# Mutating a helical minibinder against a ubiquitin Mut7-C domain-containing protein

The target was a ubiquitin Mut7-C domain-containing protein from Desulfobacterales, and the sequence used may represent just one domain of it.

Target sequence: MTAMALQLTVKLYGTLDKWVPGYQHESGCVVHLQASSTVADLIGQLGIPPRSVGIVSVNGRMARKADLLPDRAVVKVFHPIFGG

The binder was a 71-residue minibinder that met the target with two helices.

Starting design: SEEAREAIERNLRRAARSLSDLMKLFEENKRRRGESEDDEDEEQYRRLRRYLRRYYAQYIIYLALRALLQQ

Structure prediction before any mutation:
Amino acid sequence: MTAMALQLTVKLYGTLDKWVPGYQHESGCVVHLQASSTVADLIGQLGIPPRSVGIVSVNGRMARKADLLPDRAVVKVFHPIFGG
Amino acid sequence: SEEAREAIERNLRRAARSLSDLMKLFEENKRRRGESEDDEDEEQYRRLRRYLRRYYAQYIIYLALRALLQQ
């Protein structure tokens, strides 16, 4: 009965750390979510506005907001690139 | 101004960290593209390449701003 939550390591880039108090750039943060949670659920729990999210990778692969998160995933969230 | 210079240095440091990890993601997708004939893998590669180019362009702009402020 220990499979009720996911443990994720999240790394934030650009200015996204401003939404997550106490965030450490070197280690990221550990987040716990219910099983069957998506990328969107993670973003919501972190309190990051959807418009501030650009590319998301999960375990080194690009992910979409509706994608399910595997347990112990490393999730990297990048700010949208503003063209120069 | 010293405040403007410090802000530029912070942005350069943040951009450098983003570029490092974006390059790792790019190299992994480039490797998968070379092992696959799937159109989705080619599209992911092109999206990442475009994203990385834009991010690098912003980094170069900040380097130029730093140089101007040191005059």
């Amino acid at each position: 009965m220990t499979a009720m939550a996911l443990q994720l390591t999240v790394k934030l880039y650009g200015t996204l750390d401003k939404w997550v108090p106490g965030y450490q750039h070197e280690s990221g943060c550990v987040v716990h979510l219910q099983a069957s949670s998506t990328v969107a659920d993670l973003i919501g729990q972190l309190g990051i506005p959807p418009r501030s999210v650009g590319i998301v990778s999960v375990n080194g692969r690009m992910a979409r907001k509706a994608d399910l998160l595997p347990d112990r995933a490393v999730v990297k969230v990048f700010h949208p690139i503003f063209g120069g | 101004s010293e405040e403007a210079r410090e802000a530029i240095e912070r942005n350069l440091r943040r951009a450098a960290r983003s570029l490092s990890d974006l390059m790792k993601l790019f190299e992994e997708n480039k490797r998968r593209r070379g092992e696959s004939e799937d159109d989705e893998d080619e599209e992911q590669y092109r999206r990442l390449r475009r994203y990385l180019r834009r991010y690098y362009a912003q980094y170069i702009i900040y380097l130029a701003l730093r140089a101007l402020l040191q005059q």

The site on the target included the strand residues Tyr13, Ile55, Ser57, Lys76 and Phe78, loop residues such as His25, Arg61 and Met62, and the C-terminal stretch from His79 to Gly84.

All structures and outcomes described here were predicted by a model, and none was measured experimentally. Each step mutated the parent sequence, meaning the best design up to that point, and was compared with it.

## Leu48Phe

Leu48, in the binder's second helix, rested against the target's Met62. Replacing it with phenylalanine was expected to hurt, and the mutation was dropped. The ring kept Met62 and also reached the target's Ile55, but may have been too bulky to sit comfortably there.

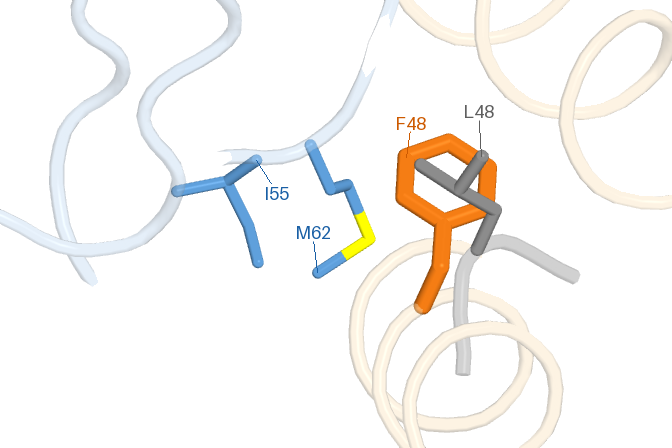
Leu48Phe beside Ile55 and Met62, with the old side chain gray, the new one orange and target residues blue. The close-ups each come from a single predicted structure, whose polar contacts are dashed; the description keeps to bonds found in a majority of the models.

## Arg47Asn

The binder's neighboring Arg47 only grazed the target's Met62. With asparagine here, the design scored below the parent sequence. The model could not place it confidently on the target, leaving no contacts to interpret. Asparagine's weak preference for helices is one possible cause.

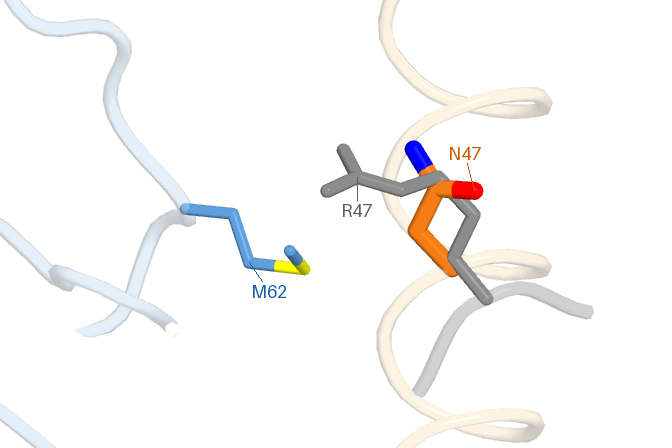
Arg47Asn near the target's Met62.

## Arg47Pro

Proline next replaced the same lightly engaged arginine. This was expected to hurt badly, and again no reliable binding geometry emerged. Proline lacks the backbone amide hydrogen that a helix needs, so it probably distorted the second helix. Arg47 stayed.

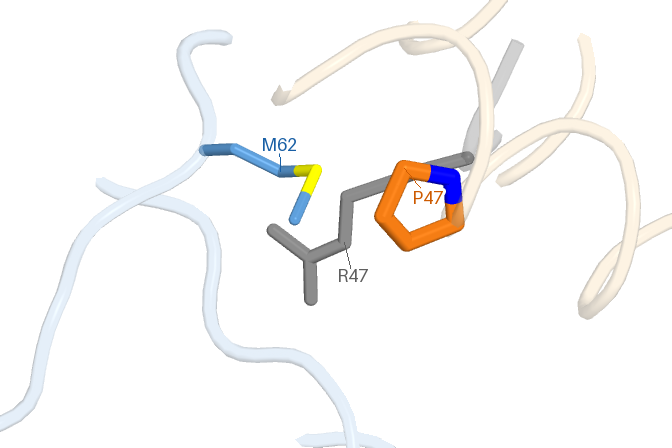
Arg47Pro near the target's Met62.

## Arg54Gly

Arg54, farther along the binder's second helix, lay against the target's Ile81. The glycine variant scored far above the parent sequence and took its place. Glycine hardly touched Ile81, but the binder's Tyr55 now packed on the target's Phe78. Although glycine usually destabilizes helices, removing a long, charged side chain may have let this hydrophobic patch settle closer.

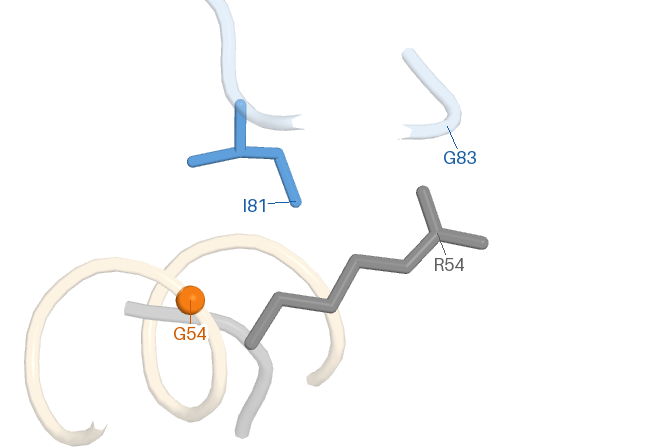
Arg54Gly with the target's Ile81 and Gly83.

## Arg17His

In the binder's first helix, Arg17 leaned on the target's Tyr13. Exchanging it for histidine left the score about level, so the parent sequence stood. Histidine also packed on Tyr13, suggesting that this contact did not specifically require arginine.

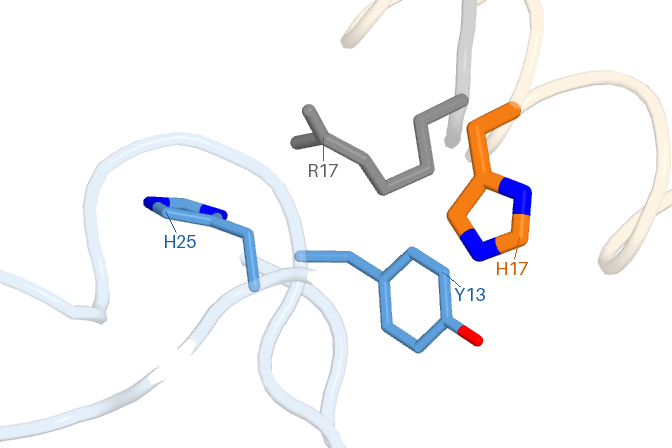
Arg17His with the target's Tyr13 and His25.

## Arg14Thr

The binder's Arg14 formed a salt bridge with the target's Asp17. Threonine in its place was expected to hurt and was not kept. It merely brushed the target's Gly14, while elsewhere the binder's Asp21 gained contact with Phe78 and its Leu25 lost Met62. The likely problem was giving up a polar interaction without forming a replacement.

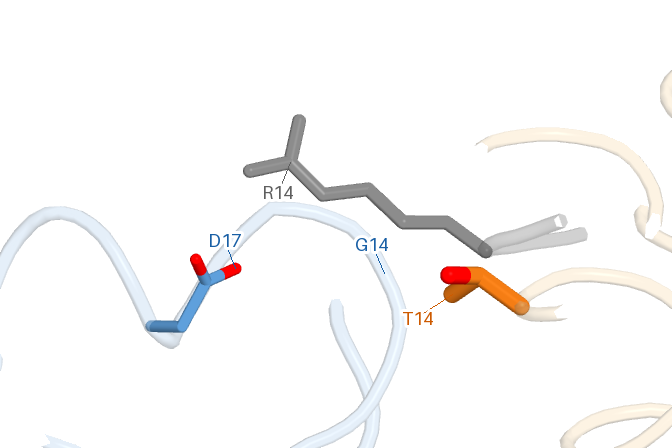
Arg14Thr with the target's Gly14 and Asp17.

## Tyr55Thr

The binder's Tyr55 packed on the target's Phe78, His79 and Ile81 and hydrogen-bonded to His79, including its backbone. Mutation to threonine put the design far below the parent sequence, and tyrosine was retained.

Threonine made only glancing contact with Ile81. The binder's Arg47 and Leu48 also lost the target's Ile55, and its Arg14 lost the salt bridge. Such widespread changes suggested that the tyrosine anchored the binder, supplying both a broad ring and a far-reaching hydroxyl.

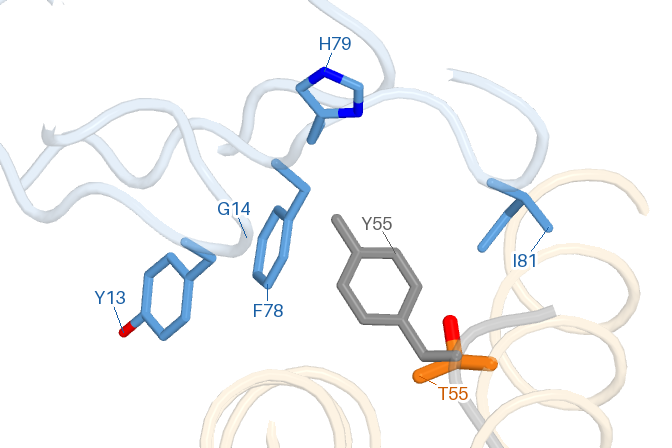
Tyr55Thr among the target's Tyr13, Gly14, Phe78, His79 and Ile81.

## Tyr51Phe

The binder's Tyr51 nestled among the target's Gly54, Ile55, Pro80, Ile81 and Gly84, hydrogen-bonding to the Gly84 backbone. Phenylalanine, which lacks only the hydroxyl, scored below the parent sequence and was set aside. The ring held its other contacts but lost Gly84 entirely, so the hydroxyl probably helped secure the target's C-terminus.

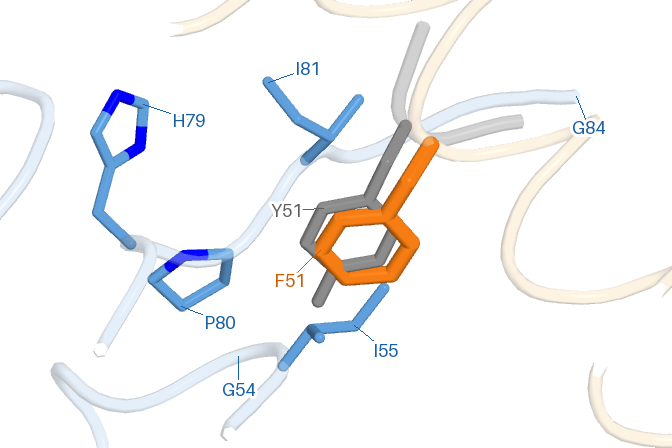
Tyr51Phe among the target's Gly54, Ile55, His79, Pro80, Ile81 and Gly84.

## Ser18Ala

Ser18, in the binder's first helix, sat against the target's Tyr13. Changing it to alanine was expected to help, and this design became the parent sequence. Alanine kept the contact, and the binder's Glu28 gained one with the target's Arg61. A methyl group plausibly suited the aromatic surface better than a hydroxyl, and alanine also favors helices.

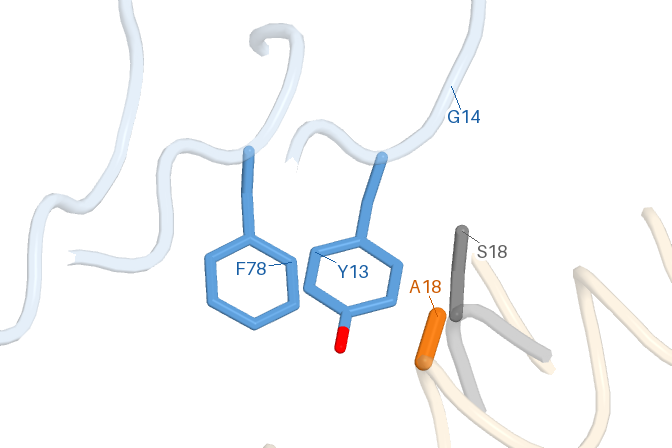
Ser18Ala with the target's Tyr13, Gly14 and Phe78.

## Met23His

The binder's Met23 had no consistent contact with the target. Histidine made no appreciable difference to the score and was not adopted. It did not engage the target either, as expected for a position outside the interface.

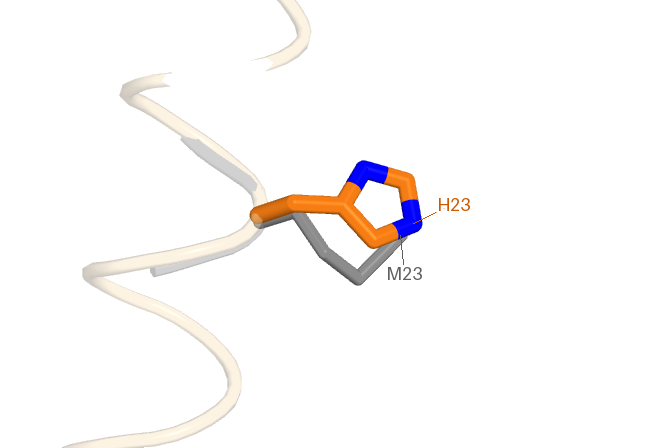
Met23His, with no target residue close enough to be drawn.

## Arg47Glu/Arg50Lys

By now the binder's Arg47 packed on the target's Ile55 and hydrogen-bonded to the Gly84 backbone, while its Arg50 skimmed Ile81, Gly83 and Gly84. With glutamate and lysine in their respective places, the design scored about even with the parent sequence, which was kept.

Glu47 packed on Ile55 and Met62, and Lys50 lay against Ile81 and hydrogen-bonded to its backbone. The binder's Tyr51 lost Gly84, so gains and losses may have balanced.

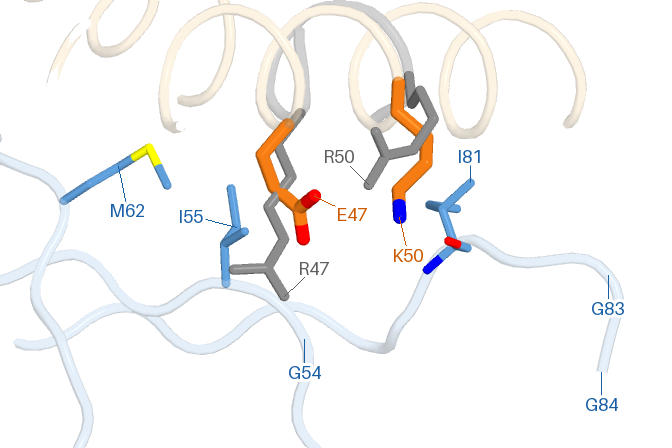
Arg47Glu/Arg50Lys with the target's Gly54, Ile55, Met62, Ile81, Gly83 and Gly84.

## Arg47Glu

This step changed only the binder's Arg47, which touched the target's Ile55 and Gly84. Glutamate was expected neither to help nor to hurt, and was not carried forward. It still packed on Ile55, and as the binder's Tyr51 lost Gly84, its Arg50 bonded to the Ile81 backbone. Given the earlier asparagine and proline results, a long, helix-friendly side chain seemed to matter more here than charge.

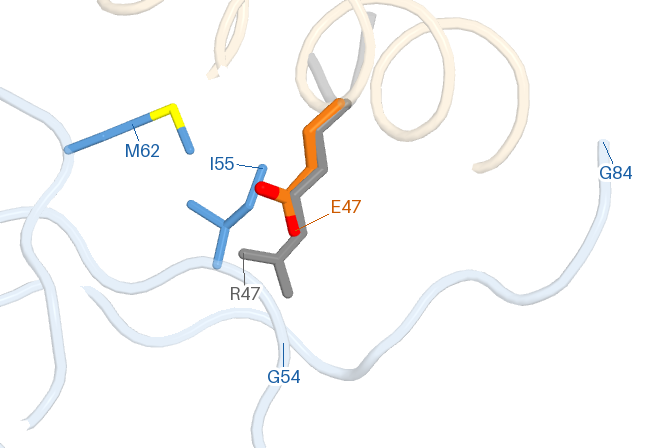
Arg47Glu with the target's Gly54, Ile55, Met62 and Gly84.

## Leu22Tyr/Arg47Lys

The binder's Leu22, which packed on the target's Phe78, became tyrosine, and Arg47, against Ile55 and Gly84, became lysine. The pair scored far below the parent sequence and was discarded.

Tyr22 touched the target's Ile55 and Phe78, and Lys47 touched Ile55 and Met62. The binder's Gln58 gained a hydrogen bond to His79, but its first helix lost packing on His25, Lys76 and Arg61. The larger ring may have displaced that helix, although neither mutation was tested alone.

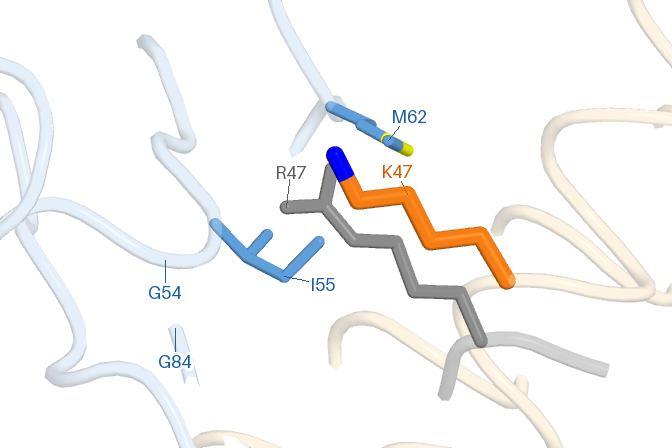
The Arg47Lys mutation with the target's Gly54, Ile55, Met62 and Gly84.

## Arg14Asn/Arg17Gly

In the parent sequence, Arg14 now packed on and hydrogen-bonded to the target's His25, while Arg17 touched Tyr13 and formed a salt bridge with Glu26. Substituting asparagine and glycine, respectively, was expected to help, and both were carried forward.

Asn14 hydrogen-bonded to the backbone of the target's Leu12 and Gly14 and packed on Tyr13, which Gly17 scarcely reached. The binder's Arg10 took over His25, and its Tyr55 gained Tyr13. Asparagine's amide may have provided the backbone pairing that threonine had lacked, but the credit could not be divided between the mutations.

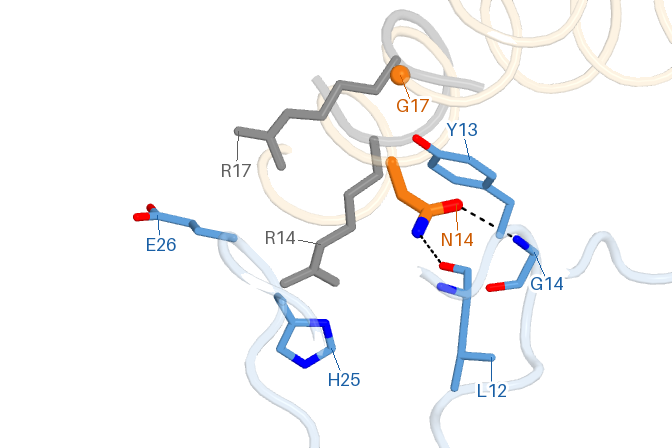
Arg14Asn/Arg17Gly with the target's Leu12, Tyr13, Gly14, His25 and Glu26.

## Ala18Ser

The binder's Ala18 now contacted both Tyr13 and Phe78 of the target. Returning it to serine dropped the design far below the parent sequence, so alanine remained. Serine touched only Tyr13, and the binder's Arg47, Arg50 and Tyr51 lost hydrogen bonds to the target backbone at Gly84, Gly83 and Ile55, respectively. A hydroxyl beside these aromatic rings apparently unsettled even the other helix.

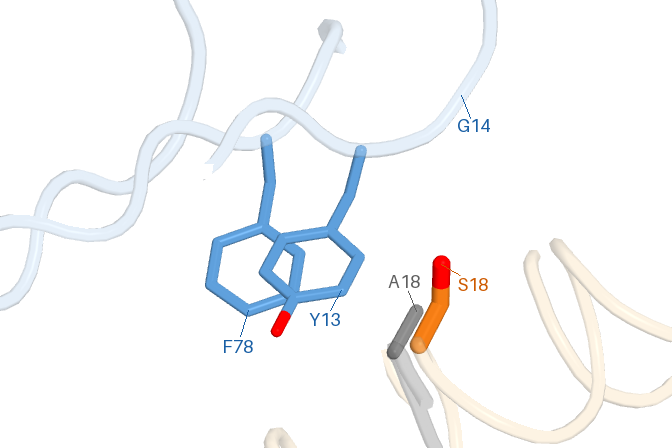
Ala18Ser with the target's Tyr13, Gly14 and Phe78.

## Asn14Arg/Tyr51Ala

The binder's Asn14, bonded to the target's Leu12 and Gly14, reverted to arginine. Alanine simultaneously replaced Tyr51, which spanned the target's Gly54, Ile55, Phe78, Pro80, Ile81 and Gly84. Together they were expected to hurt, and neither was kept.

Arg14 returned to the target's His25, and Ala51 retained only Ile55. New contacts from the binder's Leu22 and Arg47 evidently did not make up for the lost ring and backbone bonds, though each mutation's share was unresolved.

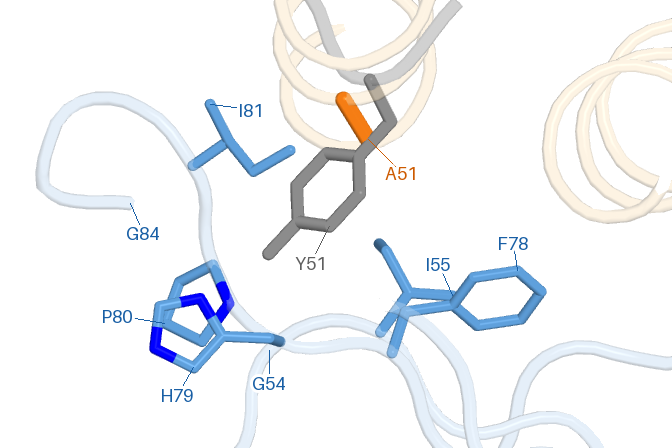
The Tyr51Ala mutation among the target's Gly54, Ile55, Phe78, His79, Pro80, Ile81 and Gly84.

## Leu48Ile

The binder's Leu48, still against the target's Met62, was changed to isoleucine. The score was essentially unchanged, and leucine stayed. Isoleucine preserved the contact, suggesting that a similarly sized aliphatic group fitted where phenylalanine had been less welcome.

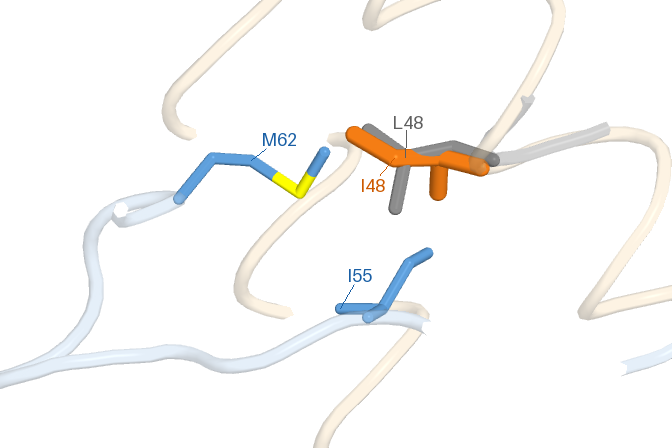
Leu48Ile with the target's Ile55 and Met62.

## The final design

The best design overall carried Arg14Asn/Arg17Gly/Ser18Ala/Arg54Gly. It scored far above the starting design, and its interface was predicted with confidence.

Final design: SEEAREAIERNLRNAAGALSDLMKLFEENKRRRGESEDDEDEEQYRRLRRYLRGYYAQYIIYLALRALLQQ

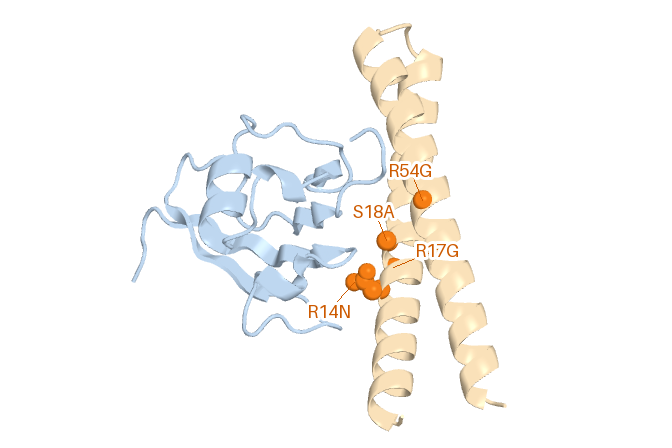
The final complex, with the target pale blue, the binder pale orange and side chains that differ from the start as orange spheres.

## What this target wants from a binder

The predictions favored tyrosines at binder positions 51 and 55, with rings covering the target's hydrophobic surface around Phe78 and Ile81 and hydroxyls available to bond with its C-terminal backbone. Beside them, glycine was preferred to arginine at binder position 54.

On the first helix, they favored alanine at 18, against the target's Tyr13 and Phe78, and asparagine at 14 together with glycine at 17, allowing hydrogen bonds to the backbone around Tyr13. The binder's Asp21, paired with the target's Tyr13 and Lys76, and Leu25, lying across Ser57 and Gly60 to Met62, also contributed contacts but were never varied. Binder position 48 suited leucine or isoleucine against Met62, and 47 accepted arginine or glutamate.

The predictions argued against serine at binder position 18, threonine at 14 or 55, asparagine or proline at 47, and phenylalanine at 48 or 51. Tyrosine at 22 was also suspect, though it was only tried alongside another mutation.